Engineer: The target is universal stress protein UspA from a Clostridiales bacterium: MGKSHNVLICVTRQRSCERLIRVGYERSKLSGGKPYVIHVAPIGENFLGNPKEGEALDYLFDISKQVGAEMTVLRSDEVVEVLSSFSEKHGIGIMVLGEPPKSQHKSNIIERLKRKLKDVEFIVVPA

The starting minibinder is: QKEFNEKLDKLLRKFATELLEFVDKNFPDDILLEISFSTENDFYFALDYKGDKFSLSIKDADNYTWEKFPPNKKLAKKIIEKFQKFLKKVKQ

Here is the predicted structure of the unmutated complex.
Amino acid sequence: MGKSHNVLICVTRQRSCERLIRVGYERSKLSGGKPYVIHVAPIGENFLGNPKEGEALDYLFDISKQVGAEMTVLRSDEVVEVLSSFSEKHGIGIMVLGEPPKSQHKSNIIERLKRKLKDVEFIVVPA
Amino acid sequence: QKEFNEKLDKLLRKFATELLEFVDKNFPDDILLEISFSTENDFYFALDYKGDKFSLSIKDADNYTWEKFPPNKKLAKKIIEKFQKFLKKVKQ
């Protein structure tokens, strides 16, 4: 059984970041693991959907620091592979994600992650 | 120490933003850019260009590490220049 209780908080939009980080931080306190904040931006898209990417980066620094989380920002179109690799590297046992918009449900990112990371607990936070 | 750490944090954030903009402008489609910060002001920057990885870790002005040669000589030169400017500001 996985012994690591590290929590990976996967943020996509600035509006939802605080809610996702609150859920993940509270879970990291219960599990005794370290919280991590990660944002994977598709190539060609702005961080957190914010055209002022410097502001987005500063925002992520601030909210991650508030909960003692290591913060990582990546550009990649291979979200499942990036999150899976990061989870294995950092011993992630719990992954917190926002529920995708209905228009994006067909990508099945969460289901693909569950298939790849069978020892990881998933917490999907409703919109 | 607290005042110095706040100055370093501000300058690291500025350096990270400038580096992000440089990479986005010059290598938009071929580079996996990773930027991470720890809770102790450890900054980590990594580029993975077609399998060649280049990274820079910064704890403070006197404690930093470069790993592996940059995948693009022009890119490496510009990043080193930006880092040297950052060091000068930190030491002022």

Analyst: Every structure and effect on binding here is a computed estimate, not a measurement.

Engineer: Does E34D reduce the binder's affinity for the target?

Analyst: Yes, it is predicted to. Glu34, on the binder's first strand, lies against target Thr72 and Leu74. With aspartate, no reliable complex emerges. The charge is unchanged, so the shorter reach may be responsible.

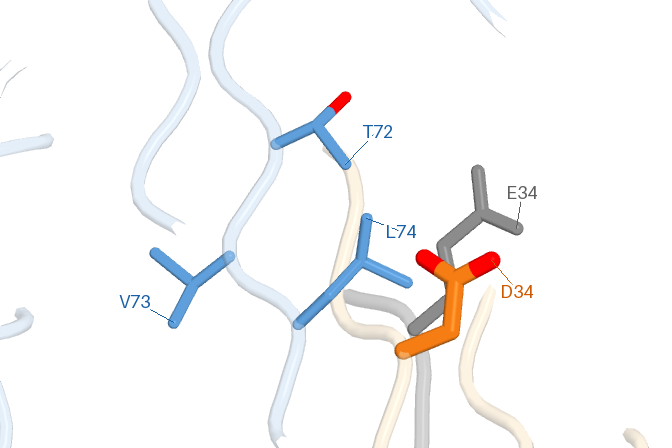
E34D near target Thr72, Val73 and Leu74, with the old side chain gray, the new one orange and target residues blue. The close-ups each come from a single predicted structure, whose polar contacts are dashed; the description keeps to bonds found in a majority of the models.

Engineer: What is the net effect of T39P?

Analyst: A predicted gain, making this candidate the template, the design that further mutations build on. In the loop after that strand, proline keeps threonine's contacts with target Gly68 and Ala69 and adds Glu70. Binder Ala16 also meets target Phe61. The rigid ring may steady the strand's end.

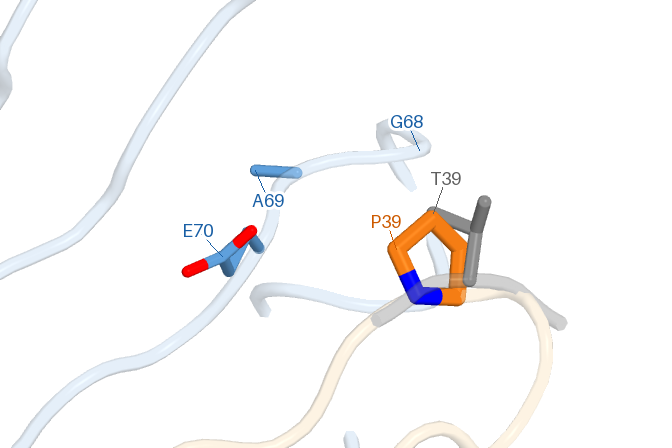
T39P beside target Gly68, Ala69 and Glu70.

Engineer: I need a binder at least as good as the template. Does L20T/L32F/L33I/I35T clear that bar?

Analyst: No, it is predicted to fall far short. On the binder's first helix, Thr20 still touches target Phe47 but trades Glu53 for Leu57. On the strand, Phe32 adds target Leu74, Ile33 keeps the backbone hydrogen bond to Arg75, and Thr35 keeps the one to Val73 but loses its side-chain contact there. Small polar threonines may suit these greasy spots poorly, though no mutation can be blamed individually.

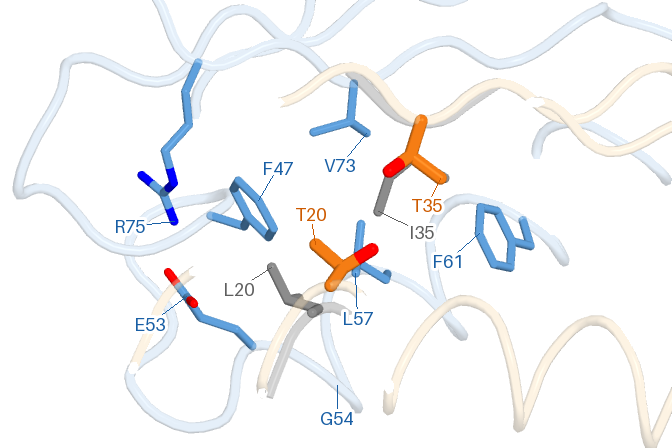
I35T and L20T among target Phe47, Glu53, Gly54, Leu57, Phe61, Val73 and Arg75.

Engineer: Which direction does affinity move with L33Y?

Analyst: In the prediction it stays about level, so Leu33 remains. Tyrosine keeps the backbone bond to target Arg75, adds a hydrogen bond to that residue, and rests against it and Phe47. However, binder Ile35 loses its packing with target Val73, and binder Leu20 shifts from target Glu53 to Leu57. Gains and losses may cancel.

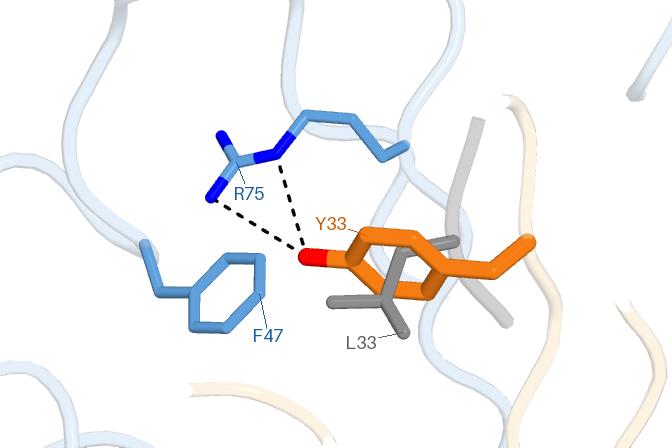
L33Y with target Phe47 and Arg75.

Engineer: In deciding what to keep, should I expect R13L/L20E/I35V/F37W to bind worse than the template?

Analyst: Yes, far worse by prediction. On the helix, Leu13 retains target Phe61 but gives up arginine's salt bridges to Asp58 and Asp62, although binder Lys10 takes them over. Glu20 pairs with target Arg75 but sits near the like-charged Glu53, and binder Asp24 loses its own bridge to Arg75. On the strand, Val35 loses side-chain contact with target Val73, while Trp37 adds Lys65. Putting a charge against target Phe47 could be costly, but the effects cannot be separated.

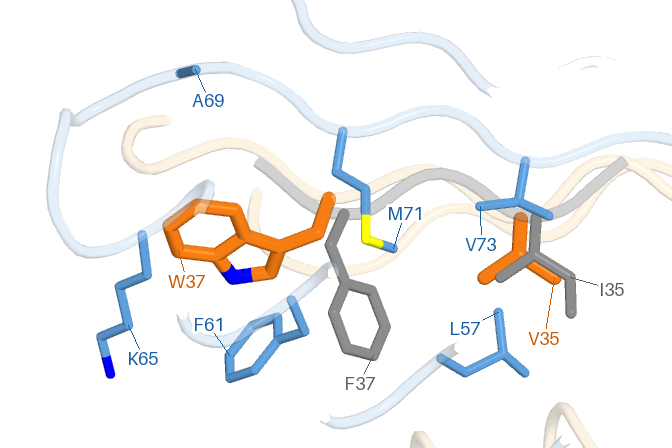
F37W and I35V with target Leu57, Phe61, Lys65, Ala69, Met71 and Val73.

Engineer: Does L32F alone weaken binding?

Analyst: No, predicted affinity rises, and this becomes the template. At the start of the binder's strand, leucine touches target Ser76, whereas phenylalanine covers Leu74 too. The broad ring probably buries more nonpolar surface, a benefit apparently swamped in the earlier combination.

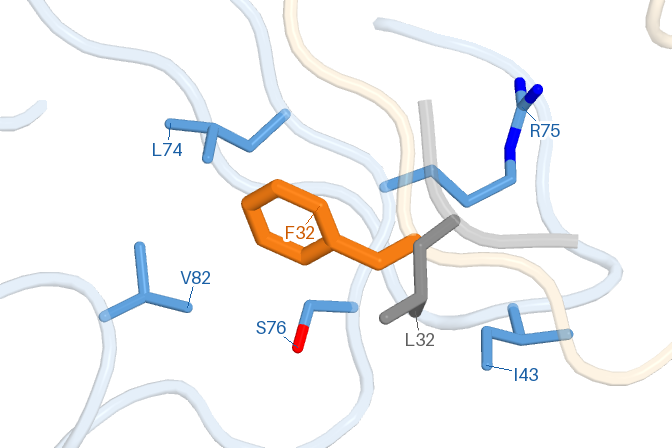
L32F with target Ile43, Leu74, Arg75, Ser76 and Val82.

Engineer: What does I35V do on balance, by itself?

Analyst: It gives a predicted loss, so Ile35 stays. The backbone bond to target Val73 survives, but the side-chain contact goes, as it does with threonine. Valine is one carbon smaller and presumably fills the space between the proteins less well.

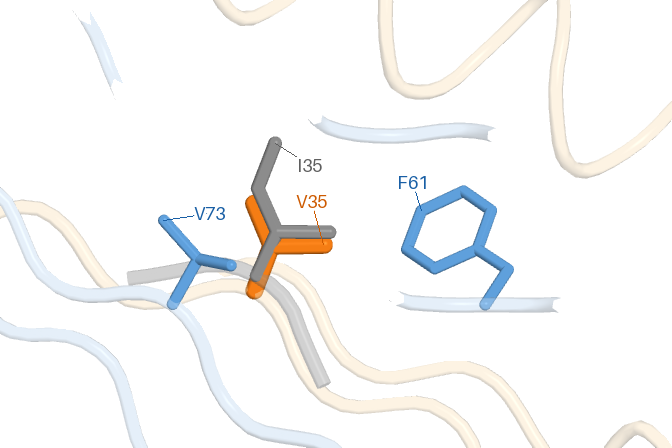
I35V near target Phe61 and Val73.

Engineer: Is E21R at least a match for the template?

Analyst: No, its computed binding is far weaker. Glu21, on the binder's helix, has no consistent target partner, and arginine only grazes target Gly54. A few contacts even appear elsewhere, including binder Phe32 with target Val82. The contacts don't explain this drop.

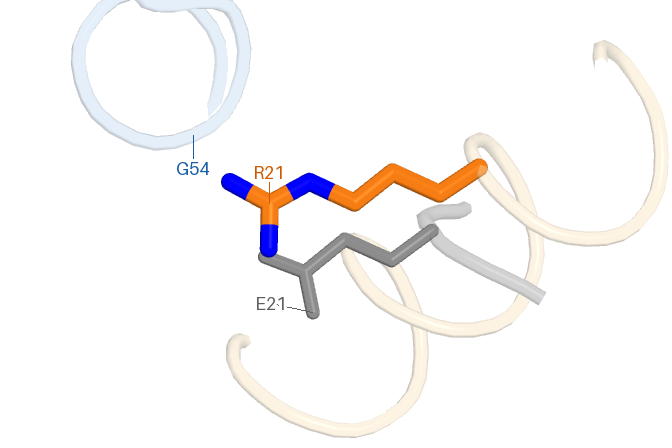
E21R near target Gly54.

Engineer: Which way does affinity go with D24Y/E34M/I35Q/P39L?

Analyst: Sharply downward in the prediction, with no dependable binding arrangement. In the template, binder Asp24 bridges to target Arg75, Glu34 lies over Thr72 and Leu74, Ile35 meets Val73, and Pro39 touches Gly68 and Ala69. This candidate removes charges, makes a hydrophobic strand position polar and frees the loop all at once, so the cause is unresolved.

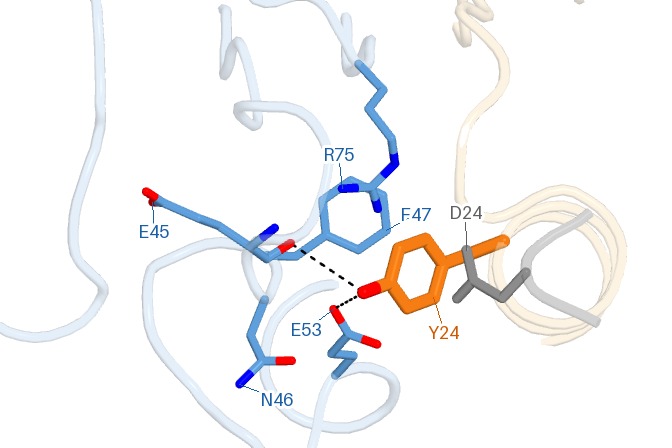
D24Y with target Glu45, Asn46, Phe47, Glu53 and Arg75.

Engineer: Should E34I bind worse than the template?

Analyst: Yes, it is expected to be much worse, and Glu34 stays. Isoleucine keeps contact with target Leu74 but loses Thr72. Together with the aspartate result, that suggests this strand position needs glutamate's reach, and neither negative charge nor greasiness suffices.

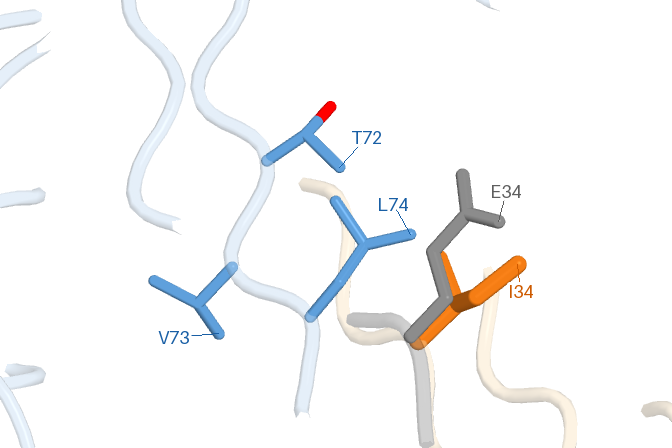
E34I with target Thr72, Val73 and Leu74.

Engineer: Does R13Y lower affinity?

Analyst: Yes, steeply in the prediction, and the binder's placement becomes uncertain. From the helix, Arg13 lies against target Phe61 and forms salt bridges with Asp58 and Asp62. Tyrosine, like leucine earlier, cannot supply the positive charge that this acidic patch seems to favor.

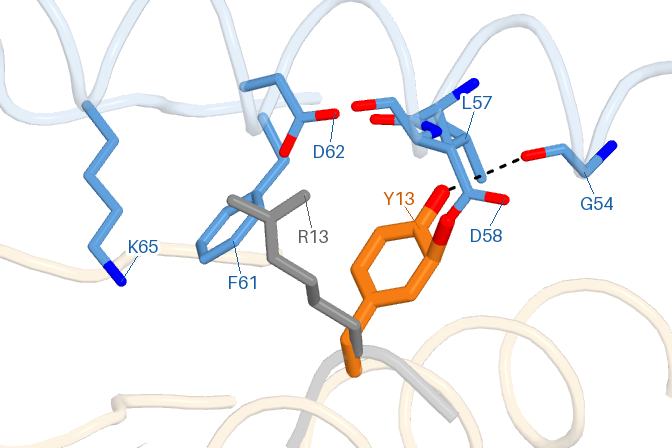
R13Y with target Gly54, Leu57, Asp58, Phe61, Asp62 and Lys65.

Engineer: What is the overall effect of D24E/I31Y/F37I/S38T?

Analyst: A predicted gain, and the template takes all four mutations. In the loop before the strand, Ile31 only brushes target Ile43 and Arg75, whereas tyrosine settles against both and hydrogen-bonds to Arg75. Glu24 keeps the bridge to target Arg75, Ile37 keeps the Phe61 contact and Met71 backbone bond, and Thr38 still touches Glu70. Binder Leu20 gains target Leu57, while binder Ile35 loses its packing with target Val73, so that contact is not indispensable. Tyr31 is a plausible contributor, but it is not isolated.

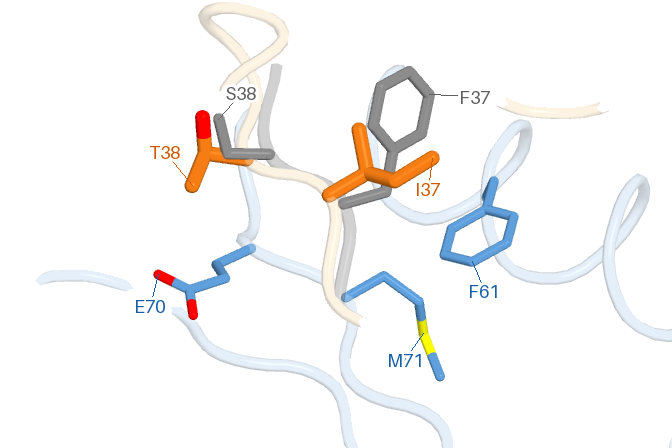
F37I and S38T with target Phe61, Glu70 and Met71.

Engineer: Does A16L hold up against this template?

Analyst: No, it is predicted to fall short, so Ala16 remains. Both side chains touch target Phe61 from the helix, but with leucine, binder Leu20 loses target Leu57 and binder Pro39 loses target Glu70. The extra bulk may nudge the binder away from a close fit.

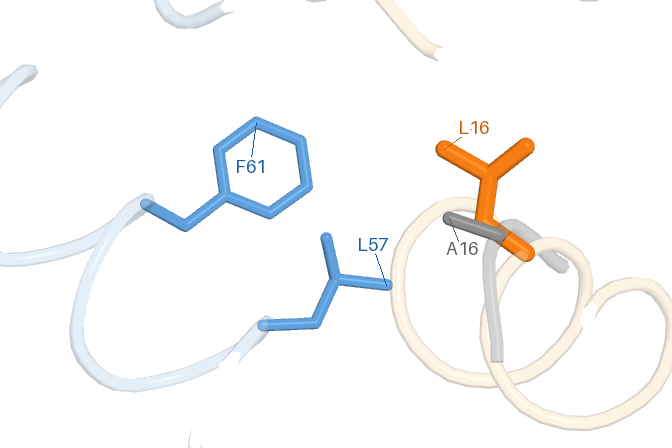
A16L beside target Leu57 and Phe61.

Engineer: Where does affinity move with the reversion E24D?

Analyst: Essentially nowhere in the prediction, and Glu24 is kept. Either acid on the helix bridges to target Arg75 while sitting near the like-charged Glu53. Binder Ser36 loses a hydrogen bond to target Thr72 without evident cost. D24E therefore probably contributes little to the earlier gain.

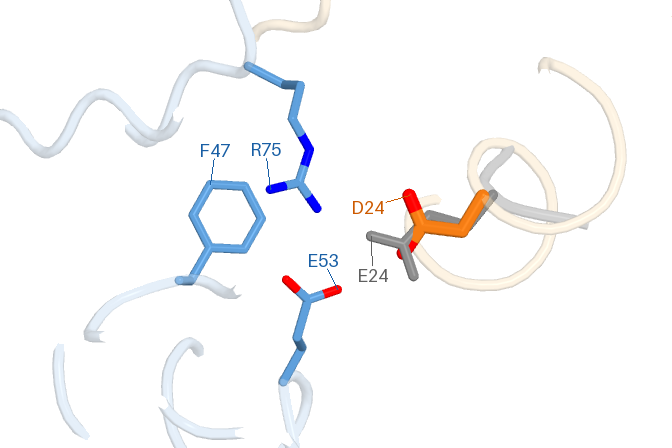
E24D with target Phe47, Glu53 and Arg75.

Engineer: Would you expect F32M to bind worse than the template?

Analyst: No, its modelled binding is about the same, and Phe32 stays. Methionine also spans target Leu74 and Ser76, suggesting that reach matters more than aromaticity here. Binder Tyr31 loses its hydrogen bond to target Arg75, so that bond may not be essential.

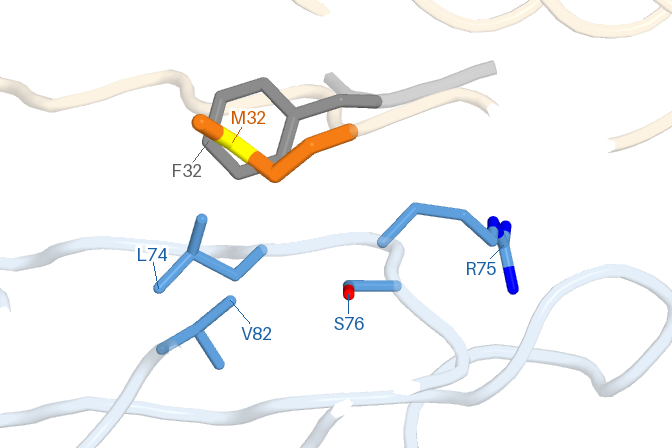
F32M with target Leu74, Arg75, Ser76 and Val82.

Engineer: Does Y31A/L33E/E34K/P39I reduce affinity?

Analyst: Yes, predicted binding drops greatly, with no trustworthy complex. Ala31 removes the ring that meets target Ile43 and Arg75, and Glu33 adds charge where the binder's strand pairs with Arg75. Lys34 reverses the charge over target Thr72 and Leu74, while Ile39 replaces the proline beside Gly68, Ala69 and Glu70. Any of these could contribute.

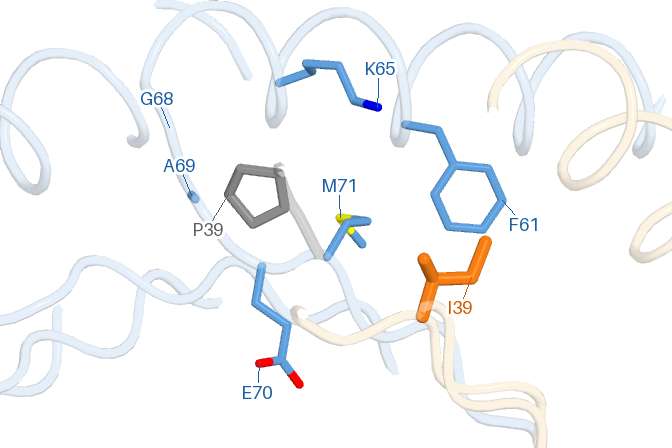
P39I, laid onto the earlier design's pose, with target Phe61, Lys65, Gly68, Ala69, Glu70 and Met71.

Engineer: Which design comes out best?

Analyst: The one carrying D24E/I31Y/L32F/F37I/S38T/T39P. It is predicted to bind far better than the start, with a confidently modelled interface: QKEFNEKLDKLLRKFATELLEFVEKNFPDDYFLEISITPENDFYFALDYKGDKFSLSIKDADNYTWEKFPPNKKLAKKIIEKFQKFLKKVKQ

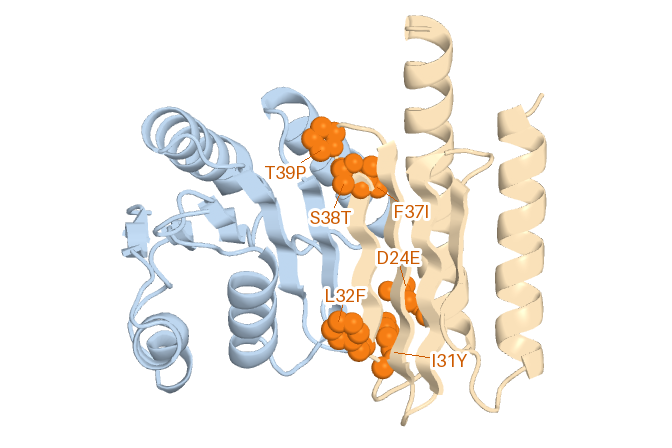
The final complex, with the target pale blue, the binder pale orange and side chains that differ from the start as orange spheres.

Engineer: What does this target want from a binder?

Analyst: The predictions favor a strand paired with the target's own, with binder Leu33, Ile35 and Ile37 making backbone bonds to target Arg75, Val73 and Met71. Along it, they prefer phenylalanine or methionine at 32 to reach target Leu74, glutamate at 34, isoleucine at 35 and proline at 39. Tyr31 fits against target Ile43 and Arg75, though its separate value is unknown.

On the binder's helix, they favor Arg13 facing target Asp58 and Asp62, a small Ala16 beside Phe61, and a hydrophobic Leu20 against Phe47 and Leu57. Either acid at 24 serves to pair with target Arg75.

They argue against shorter side chains at binder positions 34 and 35, losing the charge at 13, adding bulk at 16 and placing arginine at 21. Extra contacts alone do not guarantee better predicted binding.